# Mutations in a nanobody designed against a Neisseria nuclease

The target is a nuclease from Neisseria.

Target sequence: MLTRSAALTALLALTACIDPANHTPQAGWETQQSRPVAHSVYQAAVVGVSDGDTIRVTDLHGQKHKIRMAYIDAPELQQTHGEASRKALAALLEGQSVEVAVFERDRYRREVAQVKLNGRDVNLIQLENGHAWHYVSIARKKQRKADYQAYGSAESSARSERRGLWHAKKPQAPWEFRHEQRQNAQ

Starting nanobody, numbered sequentially along the chain: QVQLAESGGGLVQAGGSLRLSCAASGRPLSDINMGWFRQAPGKERDFVAGISLDGSNTYYADSVKGRFTITRDNYKNTLYLQMDSLKPEDTAVYYCKGTYWDPSVNNPIAVWGQGTLVTVSS

In silico complex, binder last:
């Protein structure tokens, strides 16, 4: 009777979580994926503004980071007010020293963060000036209560004063725009 | 109201040095978030160097790191850019930028200097 040694072919099919559809347009910014790190805080200089909620920074060690400003959602560049939102953010932040407080990384390898200029929350300023929406679907679950209330109040004030994007009678939310674009591509 | 005035630009040979100054008025420099930019003809304005409010941290674009040094003098209310080992590709109009808070409008204000031309010849 032949005893076959069953080679344990436990192939741990460990999927590296490969996302083949992610095309980043900014050369030189896709390489920075060092640790950590949720819940880190660091100083950086803003070297570019990609849109009304996304910036590129360099830290004290010369490392480059893509920052997604947390709990806000600016119009896409191809949306109404998208370029105006980007320009407003660039006017404040380009070339300036900021504090970056990282909450997490997203699936596009961006740091999801609060950005402060001279101690002031610039994520909040984008809402106050009508350059972004409070991203309520995420913020309801994850944002600190005091910040959630402040961001909601800032957006409400911008709406009532018809600032920035709120000058339009019925502005389209960026998540609705993105959903519409995905349906049109199918 | 803050005003910024650059000086110190000019014509210089490759390998030479220049020191740019940005004199601030209207507020102490310690209250103004400051940086240097440049714009070559037909190009977008590019970040060159930045300095934190307390002066403890400095930041540089890759293209100038090791050659340029940003400093400030709060007594003279002036920001500086020391530019060493200059190359023809450093030819540009150089601008200082400051951002500060105005409590009367509860919003940040960004101001630019008029710019100073630096030409680096071969």
């Amino acid at each position: 009777m032949l005893t076959r040694s069953a080679a344990l072919t436990a192939l741990l099919a460990l999927t590296a979580c490969i996302d083949p559809a992610n095309h980043t347009p900014q050369a030189g910014w896709e390489t920075q994926q060092s640790r950590p790190v949720a819940h880190s805080v660091y100083q950086a200089a803003v070297v570019g503004v990609s849109d009304g909620d996304t910036i590129r920074v360099t830290d004290l060690h010369g490392q480059k980071h893509k920052i997604r400003m947390a709990y806000i959602d600016a119009p896409e560049l191809q949306q109404t007010h998208g370029e105006a939102s980007r320009k407003a953010l660039a006017a404040l932040l380009e070339g300036q020293s900021v504090e970056v407080a990282v909450f997490e990384r997203d699936r596009y390898r961006r740091e999801v963060a609060q950005v402060k200029l001279n101690g002031r929350d610039v994520n909040l300023i984008q809402l106050e000036n009508g350059h972004a929406w409070h991203y309520v679907s995420i913020a309801r679950k994850k944002q600190r209560k005091a910040d959630y209330q402040a961001y909601g109040s800032a957006e409400s004030s911008a709406r009532s004063e018809r600032r920035g994007l709120w000058h339009a009678k019925k502005p389209q939310a960026p998540w609705e725009f993105r959903h519409e674009q995905r349906q049109n591509a199918q | 109201q803050v005003q910024l005035a650059e000086s110190g630009g000019g014509l210089v040979q490759a390998g030479g040095s220049l020191r740019l100054s940005c004199a601030a008025s209207g507020r102490p420099l310690s209250d103004i978030n400051m940086g240097w930019f440049r714009q070559a003809p037909g190009k977008e304005r590019d970040f060159v160097a930045g300095i934190s409010l307390d002066g403890s941290n400095t930041y540089y674009a890759d293209s100038v790191k090791g050659r340029f040094t940003i400093t400030r003098d709060n007594y003279k209310n002036t920001l500086y850019l020391q530019m060493d080992s200059l190359k023809p590709e450093d030819t540009a109009v150089y601008y200082c930028k400051g951002t500060y808070w105005d409590p009367s409008v509860n919003n940040p204000i960004a101001v630019w200097g008029q710019g100073t031309l630096v030409t680096v010849s071969s």

All structures and binding effects described here are computed estimates that only experiments could confirm.

## 1. Y59N

Binder Y59, in CDR2, rests against target Q43, A44, A45, D59 and L60. The Y59N variant is predicted to bind far less strongly than the starting design, which remains the incumbent. No reliable binding pose emerges for the mutant. A small, polar asparagine likely cannot cover the strands and adjoining loop as the aromatic ring does.

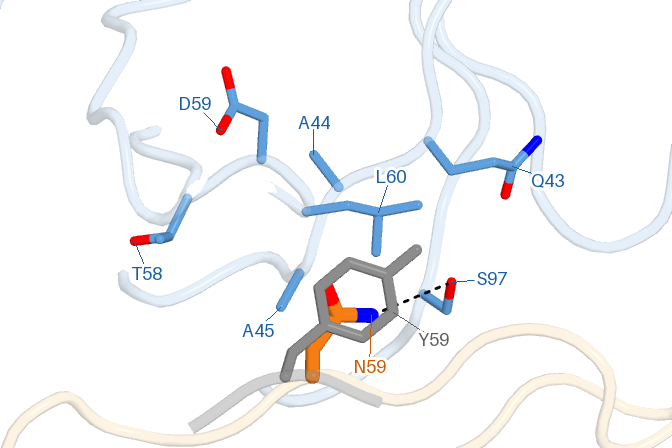
Y59N near target Q43, A44, A45, D59 and L60, with the old side chain in gray, the new one in orange and target residues in blue. The close-ups each come from a single predicted structure, whose polar contacts are dashed; only those that persist from model to model count as bonds in the text.

## 2. N33H

Binder N33, in CDR1, contacts target Q96 and L117 and hydrogen-bonds to N118 and the backbone of S97. The predicted outcome of N33H is a greatly destabilized complex, and the mutation is dropped. The mutant cannot be placed on the target with confidence. Histidine can also form hydrogen bonds, but its bulkier ring may not fit where the compact amide does.

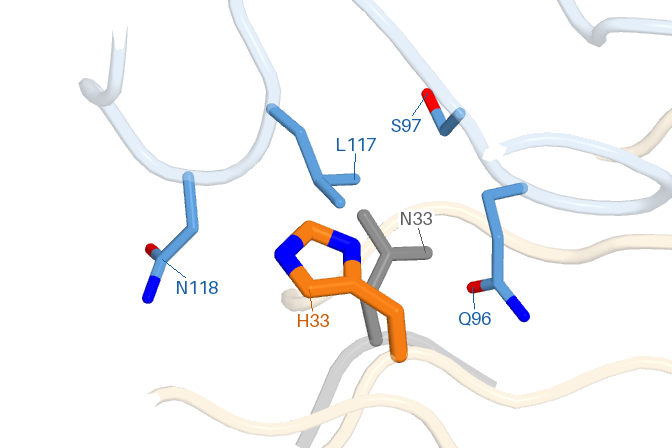
N33H beside target Q96, S97, L117 and N118.

## 3. N57Y

Binder N57, in CDR2, lies against the target loop residue L60. For predicted binding, N57Y is harmful, so the incumbent stands. The mutant's pose is uncertain. Although an aromatic ring can pair well with leucine, this spot may lack room for one.

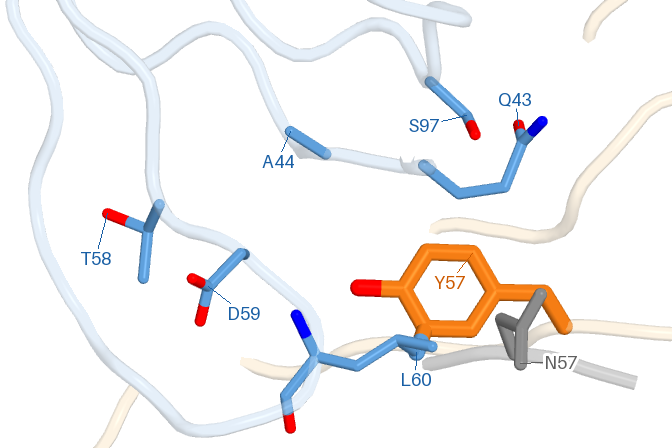
N57Y near target T58, D59 and L60.

## 4. K97Y

Binder K97, at the base of CDR3, hydrogen-bonds to the backbone of target A90, A91 and E94. K97Y severely impairs predicted binding and is not kept. No dependable pose is found. Lysine's flexible, positively charged tip suits the carbonyl oxygens exposed where a helix ends, and a rigid, neutral tyrosine is unlikely to replace it.

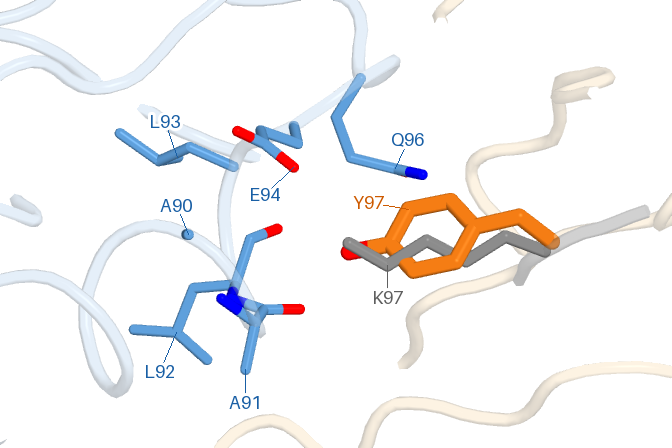
K97Y, laid onto the earlier design's pose, near target A90, A91 and E94.

## 5. P108L

Binder P108, in CDR3, touches the target helix residues L92 and I125. P108L is expected to improve binding greatly, and this mutant becomes the incumbent. Leucine keeps those contacts and extends to target L117 and R120. The backbone of binder T99 also gains a hydrogen bond to target N118, while binder Y59 loses contact with target D59. The longer side chain likely fills a largely hydrophobic patch that proline only partly covers, and removing proline's ring may also let CDR3 adjust.

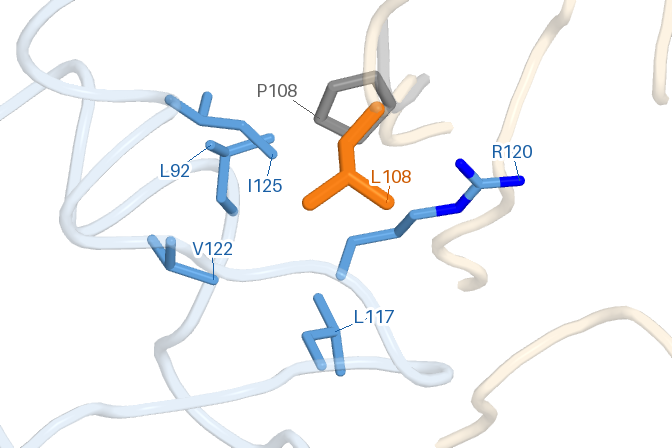
P108L among target L92, L117, R120 and I125.

## 6. T99N

Binder T99, in CDR3, contacts target Q96 and L117, hydrogen-bonds to Q96, and bonds through its own backbone to N118. The model indicates that T99N sharply weakens the interface, so the P108L mutant remains the incumbent. Asparagine preserves these interactions and adds contact with target L92, including a hydrogen bond to its backbone. The contacts do not explain the loss.

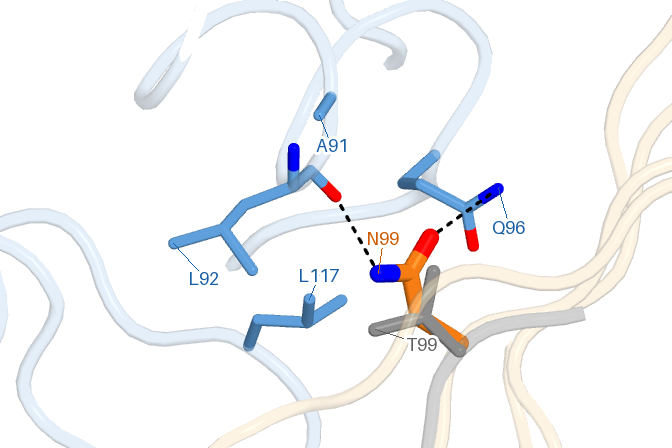
T99N near target A91, L92, Q96 and L117.

## 7. N107T

Binder N107, in CDR3, hydrogen-bonds to the target helix residue N129. The N107T variant is predicted to bind less strongly than the incumbent and is set aside. Threonine only grazes target I125 and N129, without that bond. Elsewhere, binder F47 loses target V47, binder D62 loses its salt bridge to target K64, and binder T99 loses its hydrogen bond to target Q96. The shorter side chain may fall short of N129 in this version of the loop, though the distant losses could also contribute.

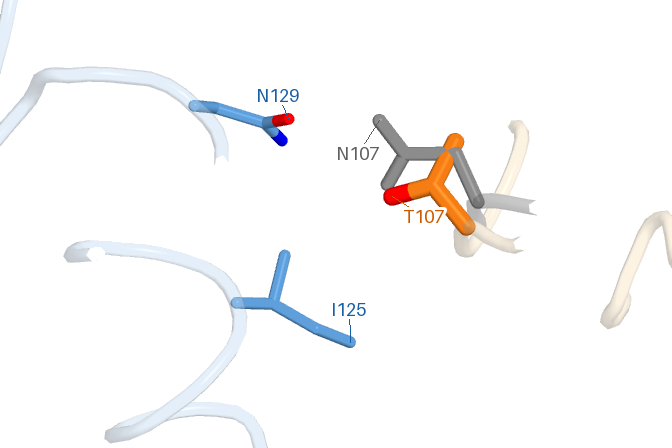
N107T beside target I125 and N129.

## 8. G35F

Binder G35, at the end of CDR1, makes only marginal contact with target G95 and Q96. The computed outcome of G35F is a much less stable complex, and glycine is retained. The mutant has no well-defined pose. The target strand probably passes too close to admit a phenyl ring, so sparse contact need not mean free space.

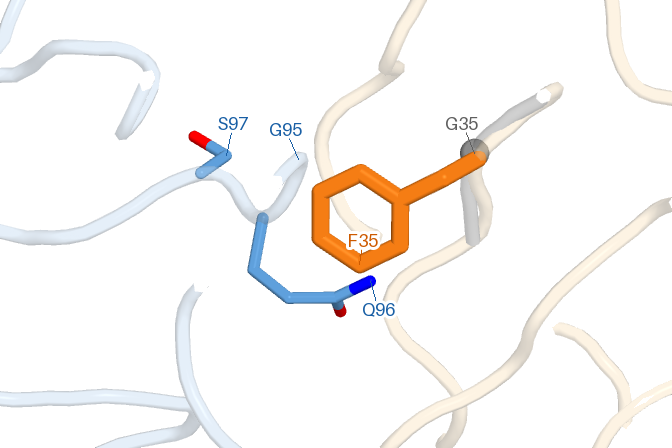
G35F, laid onto the earlier design's pose, near target G95, Q96 and S97.

## 9. Y100W

Binder Y100, in CDR3, brushes target N118. In terms of predicted binding, Y100W is detrimental, and the incumbent is unchanged. Tryptophan touches N118 just as lightly, so the larger ring gains nothing. A hydrogen bond from binder Y59 to target S97 disappears, but its part in the result is unclear.

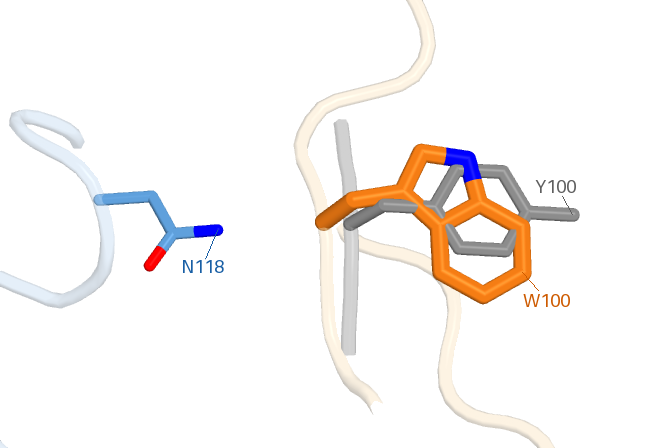
Y100W beside target N118.

## 10. Y100R

The same binder tyrosine, in slight contact with target N118, is replaced by a positively charged side chain. Y100R impairs modelled binding and is discarded. Arginine also just skims N118, so direct contacts explain neither substitution here. Tyrosine may instead help support the shape of CDR3.

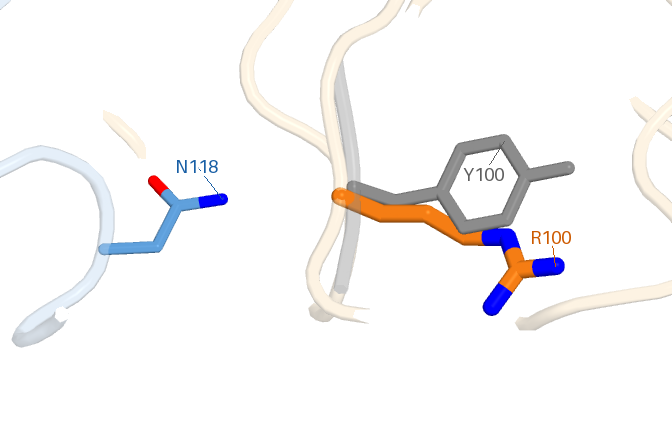
Y100R beside target N118.

## 11. L53I

Binder L53, in CDR2, leans on target N118. L53I is expected to leave binding about as it is, and the incumbent keeps its leucine. Isoleucine, similar in size and hydrophobicity, maintains the contact. Hydrogen bonds from binder Y59 to target S97 and from binder T99 to target Q96 are lost, which suggests that neither is decisive.

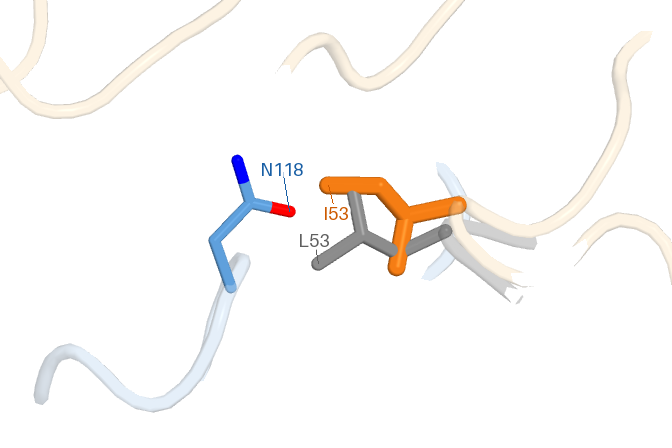
L53I beside target N118.

## 12. D54S+T99N+L108Y

Binder D54, in CDR2, has no persistent target contact. In CDR3, T99 engages target Q96, L117 and N118, while L108 lies against target L92, L117, R120 and I125. According to the model, D54S+T99N+L108Y strengthens the interface, and all three mutations pass into the new incumbent.

Binder S54 likewise makes no lasting contact, and N99 hydrogen-bonds to the backbone of target A91 and L92. Y108 retains leucine's contacts and adds hydrogen bonds to target N118, R120 and the backbone of L117. Binder A110 gains contact with target A91. In exchange, binder L53 leaves target N118, and hydrogen bonds are lost from binder N33 to the target S97 backbone and from binder N107 to target N129.

Tyrosine plausibly suits a hydrophobic patch with a polar rim, but no mutation can be credited individually. T99N alone is strongly unfavorable in the predictions, so its companions may either change its effect or outweigh its cost.

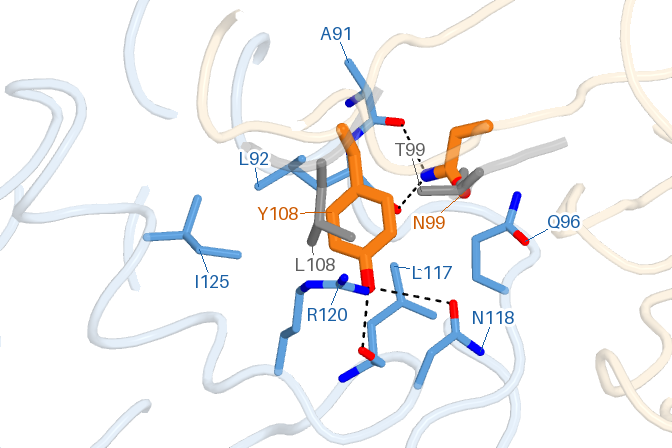
L108Y and T99N among target A91, L92, Q96, L117, N118, R120 and I125.

## 13. N107T

In the current incumbent, binder N107 has only glancing contact with target L92, I125 and N129. Here the N107T variant is predicted to bind more strongly, and it becomes the incumbent. Threonine forms a hydrogen bond to target N129. In mutant 7 the same substitution removes such a bond, whereas here it restores one. The intervening mutations have likely repositioned CDR3, changing which side chain meets N129 best.

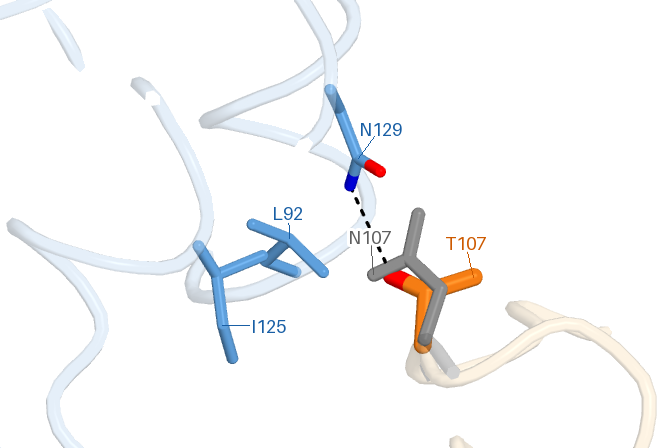
N107T near target L92, I125 and N129.

## 14. Y59L

Binder Y59 now covers target A44, A45, D59, L60 and S97 and hydrogen-bonds to S97. The modelled outcome of Y59L is a severely destabilized complex, so the incumbent stays. The pose shifts, placing leucine against target A45, V47 and G95. Binder F37, F47 and N57 lose contact with target G95, V47 and L60, respectively. Since both polar asparagine and hydrophobic leucine fare poorly here, the broad aromatic ring probably helps set the nanobody's position.

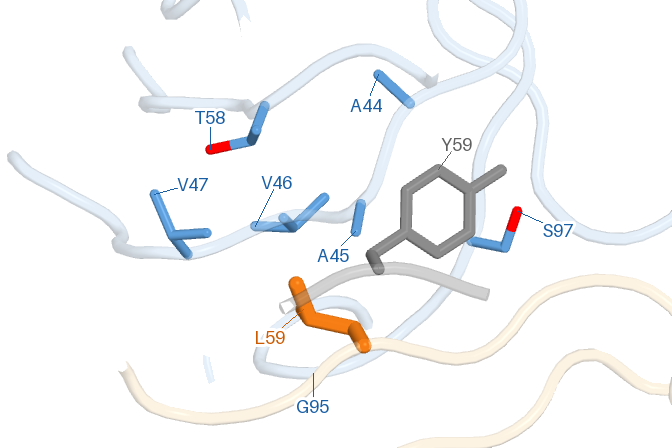
Y59L near target A44, A45, V47, G95 and S97.

## 15. W101E

Binder W101, in CDR3, lies against target R120 and I125. For binding to the target, W101E is predicted to be very harmful, and it is not adopted. The mutant yields no trustworthy pose. Glutamate could in principle pair with arginine, but it likely cannot replace the indole surface that covers both side chains.

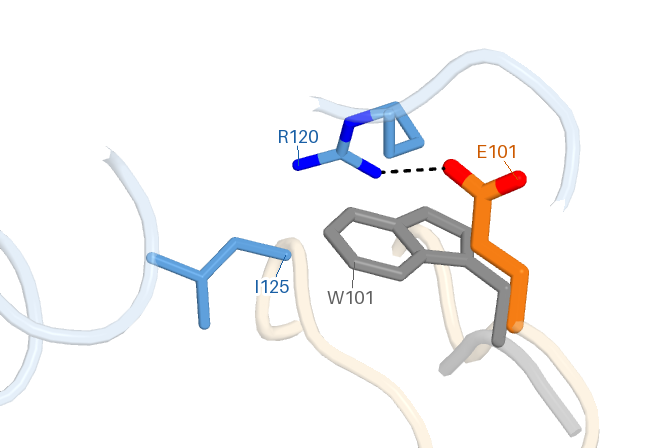
W101E beside target R120 and I125.

## The final design

The best design overall is mutant 13, which differs from the start by D54S+T99N+N107T+P108Y. It is predicted to bind far more strongly than the starting nanobody, and its interface is modelled with confidence.

Final sequence: QVQLAESGGGLVQAGGSLRLSCAASGRPLSDINMGWFRQAPGKERDFVAGISLSGSNTYYADSVKGRFTITRDNYKNTLYLQMDSLKPEDTAVYYCKGNYWDPSVNTYIAVWGQGTLVTVSS

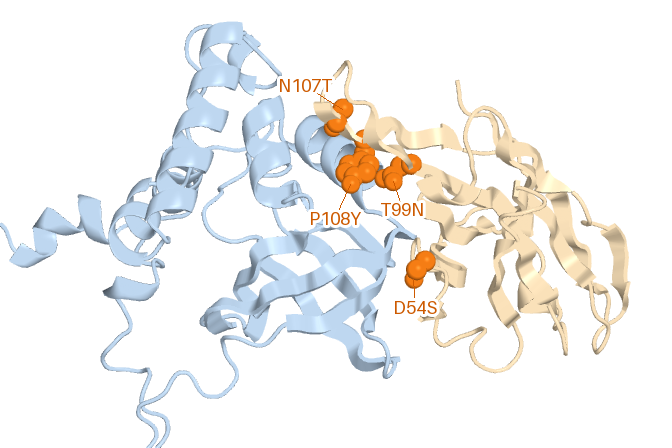
The whole final complex, with the target in pale blue, the binder in pale orange and side chains that differ from the start as orange spheres.

## What the predictions favor

On the target patch formed by L92, L117, R120 and I125, the predictions favor large side chains from CDR3. Binder position 101 favors tryptophan over glutamate, and leucine in place of proline at 108 gives a large predicted gain. Tyrosine at 108 also reaches the patch's polar rim, although it is tested only alongside D54S and T99N.

Along the target strands, the predictions favor aromatic Y59 on the binder. The framework residues F37 and F47 add contacts around target G95, and D62 pairs with target K64, but these are not varied.

The favored polar groups are precisely placed: binder K97 at the target backbone around A90 to E94, binder N33 at target N118, and a hydrogen-bonding side chain at binder 107 for target N129. The choices at 107, and possibly 99, depend on the rest of the design.

The predictions argue against smaller, nonaromatic residues at binder position 59, added rings at 33, 35, 57 or 97, and tryptophan or arginine at 100. Position 53 accepts leucine or isoleucine about equally.